# A helical minibinder against a Streptomyces acyl carrier protein

The binder covered a mostly helical surface near the C-terminus of a Streptomyces acyl carrier protein. Glutamates and arginines lay at one side of this surface, the chain's terminal arginine at the other, and between them ran a helix presenting asparagine, tyrosine, methionine and alanine. All structures came from modelling, and all effects on binding were predicted by scoring those models, not measured.

Target sequence: MSTIKEQVIQLIATQLGVKEQEVTPEKSLVDDLGADSEDTLELKVVLEDHFGIVIPDEEAERIRTVQHAINYAMASR

Starting binder, 89 residues: PSEEEMRAAIERQLDGLKQYFREVLRKQAETGPEKVDEKLVDEQMARLIEIQEMVEEEEDPAEIQEKINEQIAELESGEGEEIRELLNQ

Predicted starting complex, target first:
């Protein structure tokens, strides 16, 4: 059984093609983990589908770090 | 109070904190980053996440309650003023 934090880390690692151990809360999706604009759009959809939530585009634009993604998943639960 | 009563109170307080920060995140998106420092919000969310993990690991409810009390006290202090002002818009 995995926590919300672990689930978000796994989704990010899978989506970006990086090892889970590289995905830590302080990492930037773009600058540190190499996400491009397509990756960030797809990550939004993946998070929405996995957690059964809606992330408005304005809020999705503020998801720039792993911590930000965890924050939205945590607050939406 | 019994351990069950303490854990139930903890869950209710966590639900309240989650709803509080859901509104913070929504307001930030509406007003932009100039109203509240993102670092402050990130720090408070990290504390909430830590508390949730303590609950999932079934840590001592007295220790969990102490962490909740510390977060609420900080949110009510001058440190939390930016967040409170954001929510009152």
């Amino acid at each position: 059984m995995s926590t919300i934090k672990e689930q978000v880390i796994q989704l990010i690692a899978t989506q970006l093609g990086v090892k889970e151990q590289e995905v830590t809360p302080e990492k930037s999706l773009v600058d540190d983990l190499g996400a491009d604009s397509e990756d960030t759009l797809e990550l939004k959809v993946v998070l929405e589908d996995h957690f059964g939530i809606v992330i408005p585009d304005e809020e999705a634009e503020r998801i720039r770090t792993v911590q930000h993604a965890i924050n939205y998943a945590m607050a939406s639960r | 109070p019994s351990e069950e009563e303490m854990r139930a109170a903890i869950e209710r307080q966590l639900d309240g904190l989650k709803q509080y920060f859901r509104e913070v995140l929504r307001k930030q998106a509406e007003t932009g980053p100039e109203k509240v420092d993102e670092k402050l919000v990130d720090e408070q969310m990290a504390r909430l996440i830590e508390i949730q993990e303590m609950v999932e690991e079934e840590e001592d409810p007295a220790e969990i309650q102490e962490k909740i009390n510390e977060q609420i006290a900080e949110l009510e202090s001058g440190e939390g003023e930016e967040i409170r002002e954001l929510l009152n818009q």

Two binder helices formed the starting interface. On helix 1, K18 lay near target R77, R22 rested on target A75, L25 on target Y72, and A29 on target E58 and E59. On helix 2, E38 formed salt bridges with target R62 and R64, while D42 touched target Q67 and hydrogen-bonded to target N71. Binder M45, I49 and Q52 all met target M74, and binder E56 paired with target R77.

Each step applied one or more swaps to the baseline, meaning the best design up to that point, and was compared with it. Swaps always refer to binder residues.

## Helix 1 against target Y72

Step 1, L25K, scored far below the baseline. The binder's leucine had packed on target Y72, and with lysine the complex could not be modelled reliably. Placing a charged amine where a nonpolar side chain had covered an aromatic ring was a plausible cause, though there were no dependable new contacts to inspect.

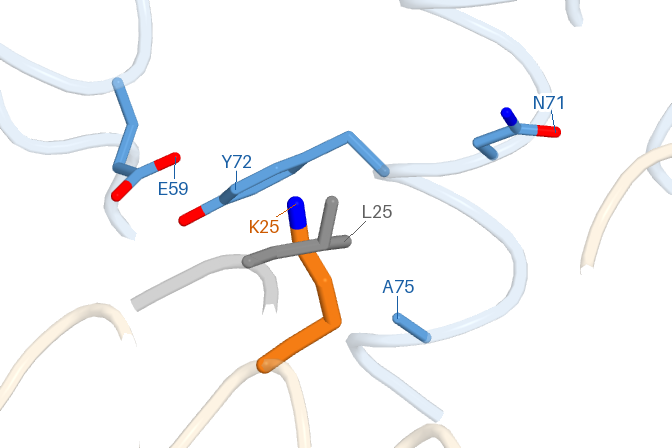
The L25K swap is shown with the old side chain in gray, the new one in orange, and target E59, N71, Y72 and A75 in blue. Only one of the repeated predictions is pictured each time, with dashes for its possible hydrogen bonds; the text follows the consensus of the predictions, so the two can differ.

In step 2, L25V was also expected to hurt badly, and again no trustworthy pose emerged. Valine is nonpolar, but it is shorter than leucine and branches next to the backbone. Taken with the lysine result, this suggested that position 25 needed leucine's reach and shape as well as its hydrophobicity to cover target Y72. The starting design remained the baseline.

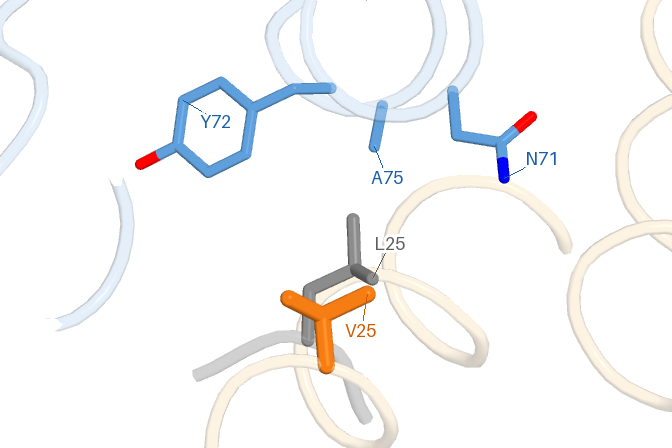
Close-up of L25V with target N71, Y72 and A75.

## The surface around target M74

Step 3 combined K18I+P33A+M45L+Q52K and scored far below the baseline. Beforehand, binder K18 had faced the like charge of target R77, P33 had grazed target R62 from a loop, and M45 and Q52 had both lain against target M74. The variant had no convincing placement on the target, so the loss could not be traced to any one swap. None was kept.

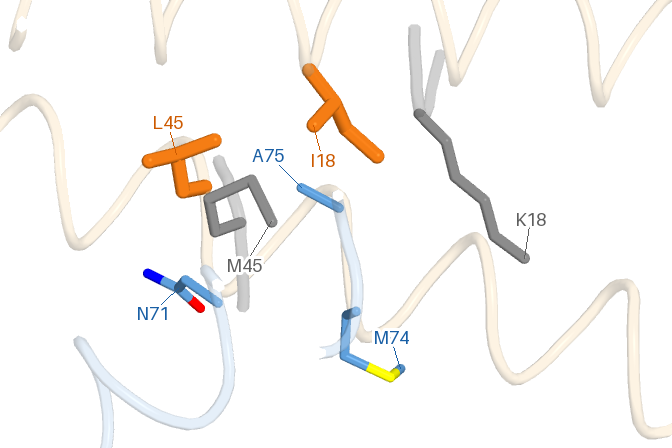
The M45L and K18I swaps beside target N71, M74 and A75.

K18R, in step 4, scored above the baseline and was carried forward. Lysine had offered only a positive charge close to target R77. Arginine packed on target M74, and binder L48 gained contact with the same methionine. Since the charge was unchanged, the benefit probably came from arginine's longer reach and broad, flat end, which can lie against a nonpolar side chain.

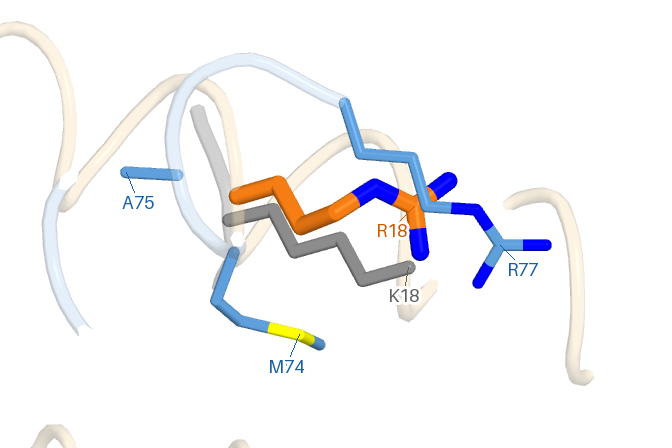
Position 18 in the K18R swap, with target M74, A75 and R77.

Step 5 introduced M45F, which was expected to help and joined the baseline. On helix 2, methionine had touched target N71 and M74, whereas phenylalanine lay on N71 and A75. Helix 1 adjusted too: binder R22 gained packing and a hydrogen bond with target Y72, binder Q28 settled against target R62, and binder L25 lost a contact with target N71. A rigid, flat ring may have suited the shallow surface over the small alanine and helped seat both helices.

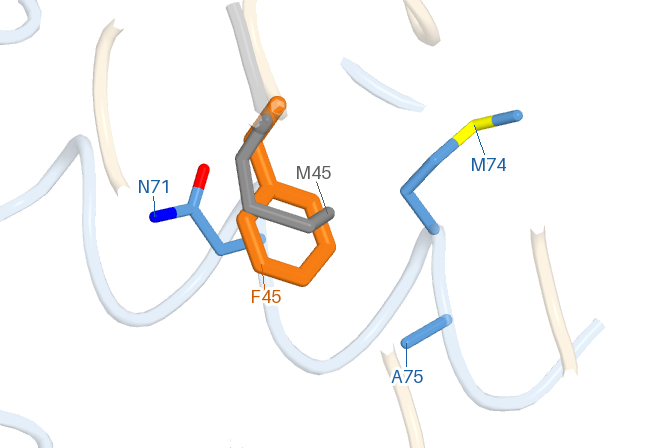
The M45F swap against target N71, M74 and A75.

## The loop and helix end near target R62

With P33D in step 6, the design scored above the baseline and replaced it. Proline, in the loop between the binder's interface helices, had only brushed target R62. Aspartate brought a backbone-mediated hydrogen bond to that arginine, and binder R18 also came to pack on target R77. Removing proline's ring may have let the loop adjust. A negative charge near arginine is generally favorable as well, although no salt bridge appeared here.

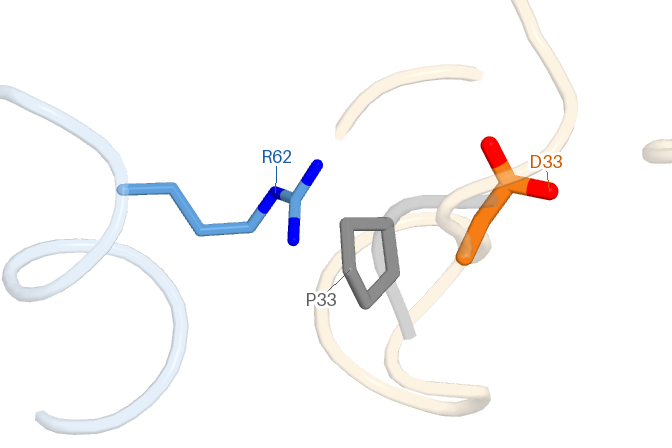
The P33D loop swap next to target R62.

Step 7, G32D, scored about level with the baseline and was not adopted. Glycine and aspartate alike made only glancing contact with target R62. An additional acid in this loop apparently offered little when it formed no definite interaction.

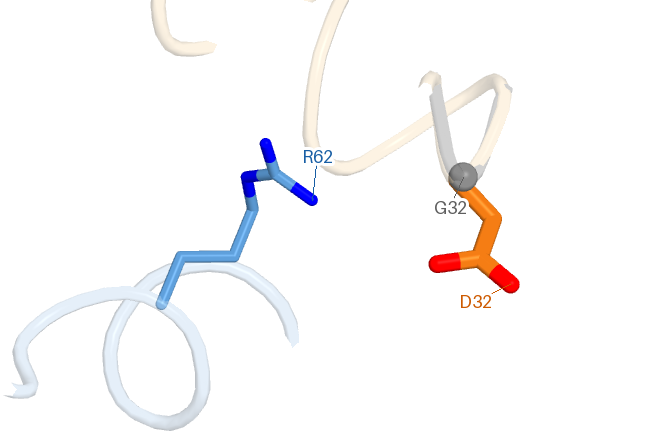
The G32D loop swap next to target R62.

A29L was expected to hurt severely in step 8, so alanine stayed. On helix 1 it had fitted against target E58 and E59, and leucine touched both of these plus target R62. However, binder R22 lost a salt bridge to target E59 along with its hydrogen bond and packing on target Y72, gaining instead a hydrogen bond to the backbone of target A75. The bulkier group probably displaced the helix while pressing nonpolar surface against charged residues. More contact at one position had come with losses two turns away.

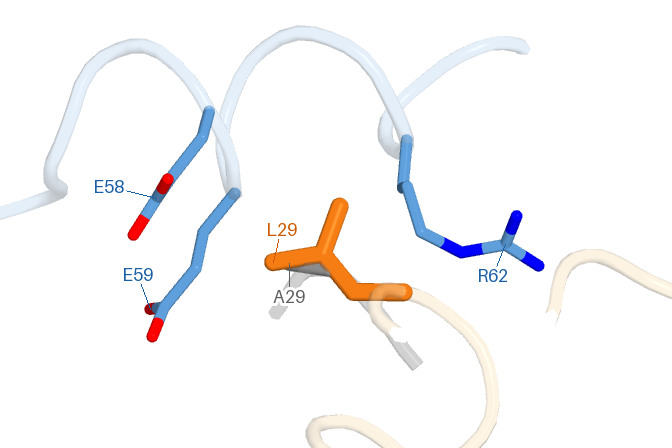
Close-up of A29L with target E58, E59 and R62.

## Helix 2 over target N71 and A75

Step 9 made the swap F45W, which scored far below the baseline and was dropped. Tryptophan retained phenylalanine's contacts with target N71 and A75 and added M74, while binder R18 picked up target A75. Yet binder R22 lost its hold on target Y72, and binder Q28 left target R62. These were the very contacts that had arrived with phenylalanine, suggesting that the larger ring disturbed the seating of helix 1.

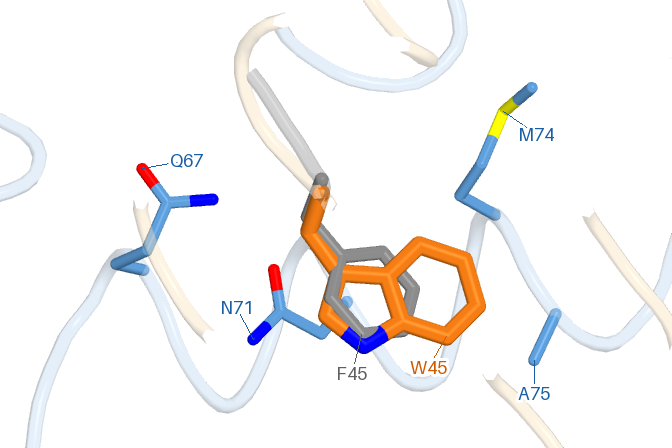
The F45W swap among target Q67, N71, M74 and A75.

For F45Y in step 10, the expected harm was also large, and phenylalanine was retained. Packing on target N71 and A75 gave way to a complex with no reliable pose. Tyrosine adds only a hydroxyl, which may have lacked either room or a hydrogen-bonding partner. Being aromatic was evidently not enough at this position.

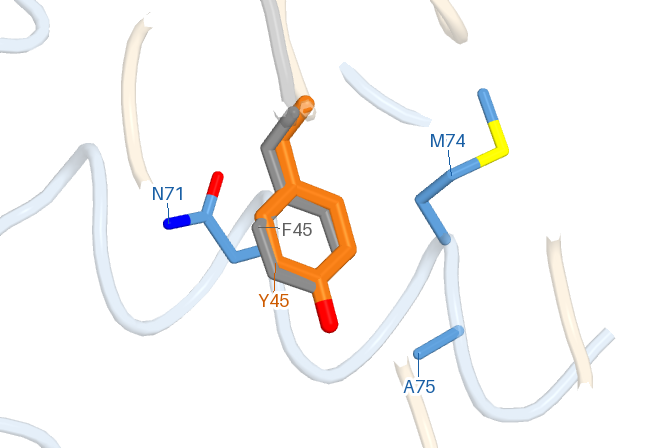
The F45Y swap with target N71, M74 and A75.

## Target Y72 through R77

R22K, step 11, scored above the baseline and was kept. On helix 1, arginine had formed a salt bridge with target E59, hydrogen-bonded to Y72, and packed on Y72 and A75. Lysine gave up the salt bridge and the packing on Y72, but held the Y72 hydrogen bond and the A75 contact and added a hydrogen bond to target S76. Its compact amine may have fitted better between the two hydroxyls, though the contacts alone did not make the gain obvious.

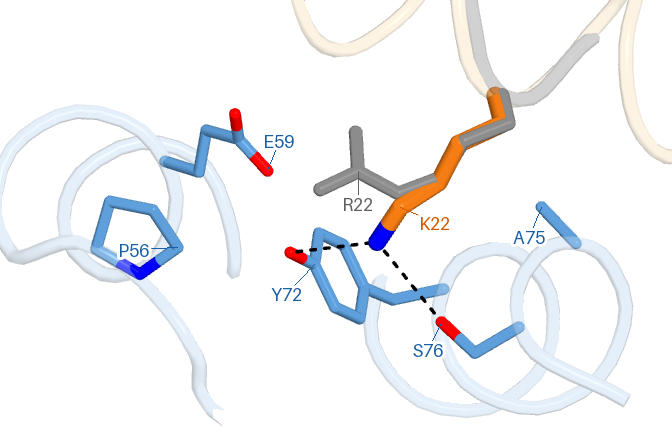
The R22K swap surrounded by target P56, E59, Y72, A75 and S76.

Step 12, K22F, was expected to hurt, and lysine remained. Phenylalanine packed on target Y72 and A75 but could make neither of lysine's hydrogen bonds to Y72 and S76. The position seemed to need a polar tip on a nonpolar stem, which both lysine and arginine supplied.

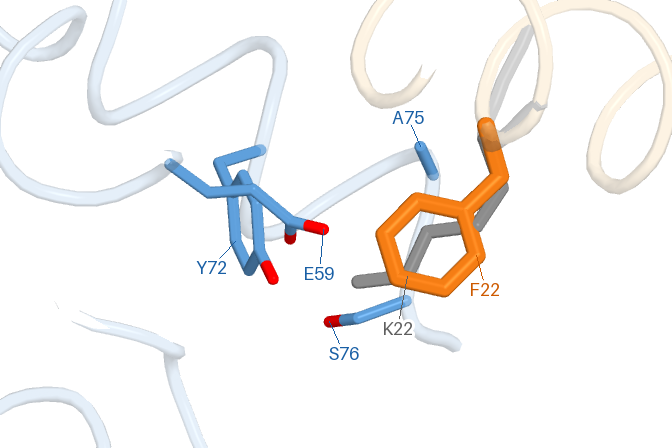
Close-up of K22F with target E59, Y72, A75 and S76.

In step 13, Q52H scored below the baseline and was set aside. Histidine on helix 2 touched target M74 and R77, just as glutamine had, so the differences lay elsewhere. Binder R18 moved away from the charge of target R77, packed on target A75 and hydrogen-bonded to its backbone. Meanwhile binder K22 lost its hydrogen bond to target Y72 and its contact with A75. The stiffer ring may have prompted this rearrangement at the expense of K22.

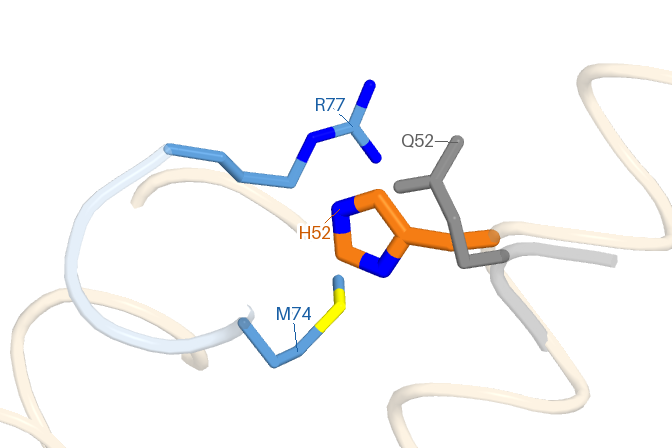
The Q52H swap beside target M74 and R77.

## Contacts along both helices

Q28M, in step 14, was expected neither to help nor to hurt appreciably, and the baseline stood. Methionine on helix 1 packed on target R62 as glutamine had. Binder E38 gained a salt bridge with that arginine, while binder D33 lost its backbone-mediated bond to it. The two changes may have roughly cancelled.

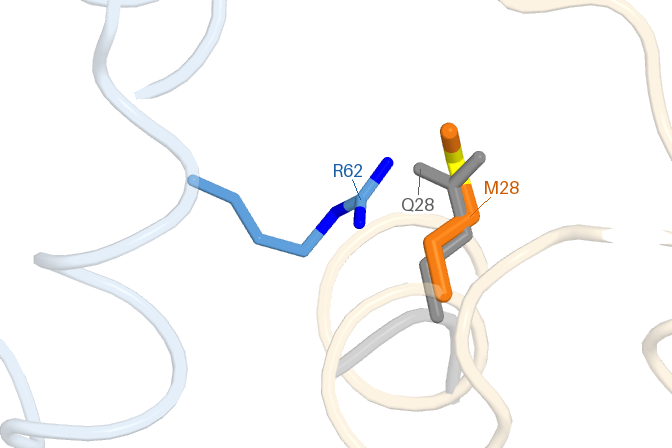
The Q28M swap against target R62.

Step 15 brought L25M+A29G+F45A+Q52R and scored far below the baseline. The original residues had covered target Y72, E58 and E59, N71 and A75, and M74 and R77, respectively. No credible complex was obtained after the swaps, and all were discarded. Removing the phenylalanine ring, putting glycine in a helix and adding positive charge beside target R77 were all possible costs, but this variant could not separate them.

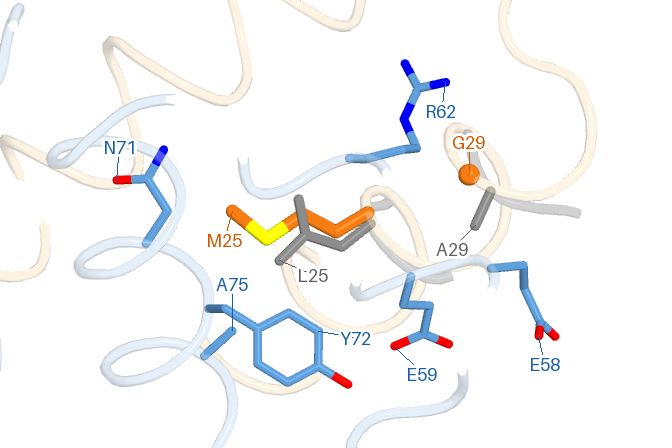
The L25M and A29G swaps, with the variant laid onto the earlier design's pose, near target E58, E59, R62, N71, Y72 and A75.

F45I in step 16 was expected to hurt greatly and was not kept. Where phenylalanine had rested on target N71 and A75, isoleucine left the binding pose uncertain. Its short, branched shape probably could not span a surface that the longer methionine and the flat phenylalanine had both reached.

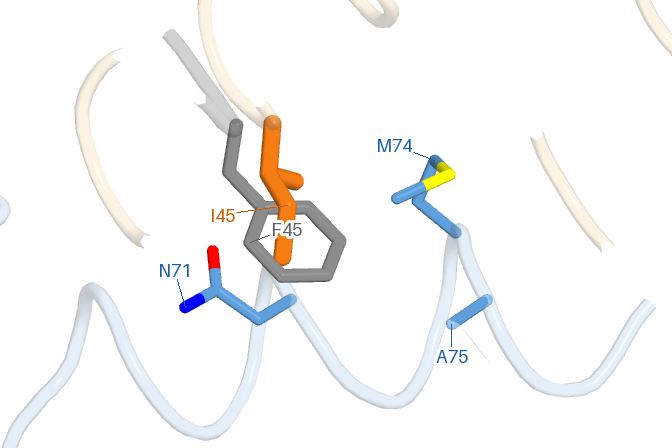
Close-up of F45I with target N71, M74 and A75.

Step 17, Q28V, scored below the baseline, which stayed unchanged. Glutamine had packed on target R62, but valine scarcely reached it. Hydrogen bonds from binder K22 to target Y72 and from binder D33 to target R62 also disappeared. Since methionine had been tolerated, length and an unbranched shape appeared to matter more here than polarity.

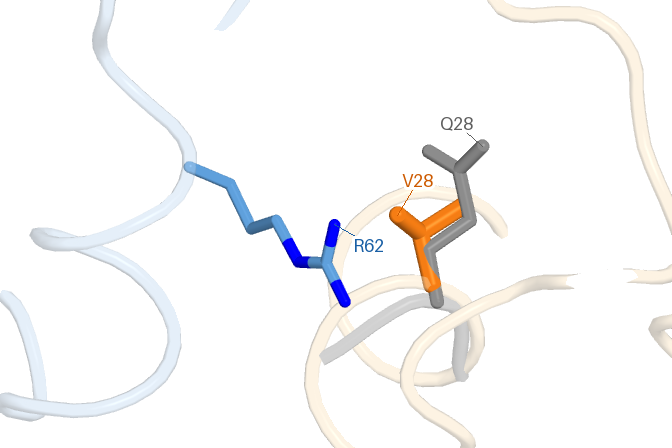
The Q28V swap near target R62.

Step 18 combined Q19K+Q28M+R47Q+E56D, scored above the baseline, and all four swaps were adopted. Binder positions 19 and 47 had no persistent target contact before or after. M28 kept the packing on target R62, and the shorter D56 kept the salt bridge to target R77. Binder K22 exchanged its hydrogen bond to target Y72 for packing, and the trade seen with Q28M alone recurred, with binder E38 gaining target R62 as binder D33 lost its bond. Q28M had been neutral by itself and the other swaps were never isolated, so the gain belonged to the combination. The contacts did not clearly explain it.

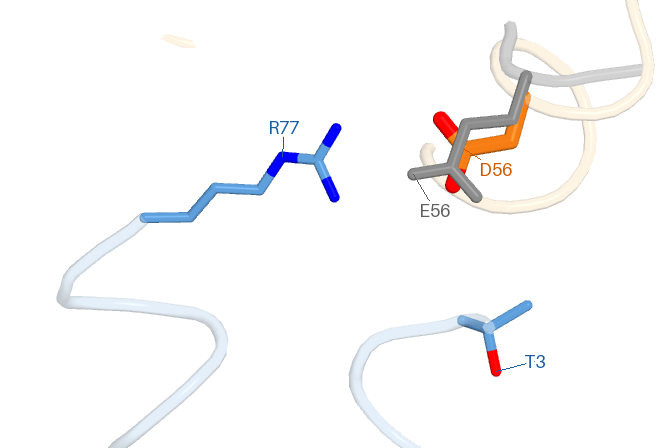
The E56D swap with target T3 and R77.

## The resulting interface

The best design came from step 18. It carried K18R+Q19K+R22K+Q28M+P33D+M45F+R47Q+E56D, scored far above the starting binder, and had a confidently predicted interface.

Final binder: PSEEEMRAAIERQLDGLRKYFKEVLRKMAETGDEKVDEKLVDEQFAQLIEIQEMVDEEEDPAEIQEKINEQIAELESGEGEEIRELLNQ

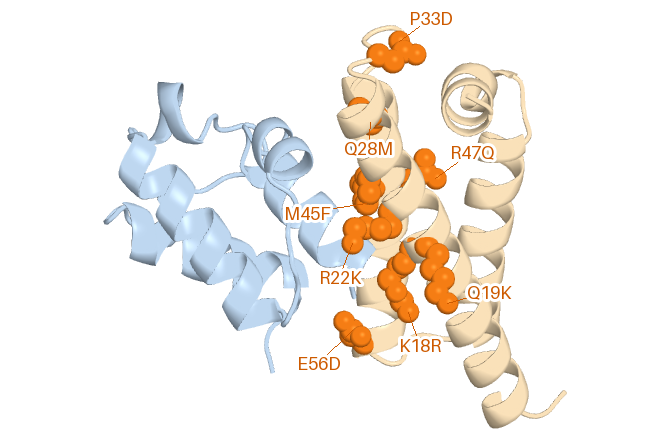
The whole final complex, with the target in pale blue, the binder in pale orange, and side chains that differ from the start as orange spheres.

## What the predictions favored on this target

The predictions favored closely fitted nonpolar groups at the center: binder L25 on target Y72, and binder F45 over target N71 and A75. Binder L48, I49 and Q52 covered target M74, with glutamine preferred to histidine at 52. Arginine at binder position 18 spanned target M74, A75 and R77 and hydrogen-bonded to the R77 backbone despite the like charge. Position 22 did best with lysine, whose stem packed on target Y72 and A75 while its tip bonded to S76.

At the acidic edge, the models preferred a small alanine at binder position 29 against target E58 and E59, with binder R26 also touching E59. Target R62 suited a long, unbranched side chain at binder position 28. Aspartate was favored over proline at binder position 33, although its hydrogen bond did not persist. Binder acids completed the rim, with E38 at target R62 and R64, D42 at target Q67 and N71, and D56 at target R77. Of these three, only position 56 was varied, so their importance rested mainly on modelled contacts.

The swaps expected to hurt most on their own were lysine or valine at binder position 25, leucine at 29, and tryptophan, tyrosine or isoleucine at 45. Phenylalanine at 22, valine at 28 and histidine at 52 carried smaller predicted costs. Across this surface, the predictions favored side chains that fitted without disturbing their neighbors, and disfavored extra bulk that cost helix 1 its contacts with target Y72.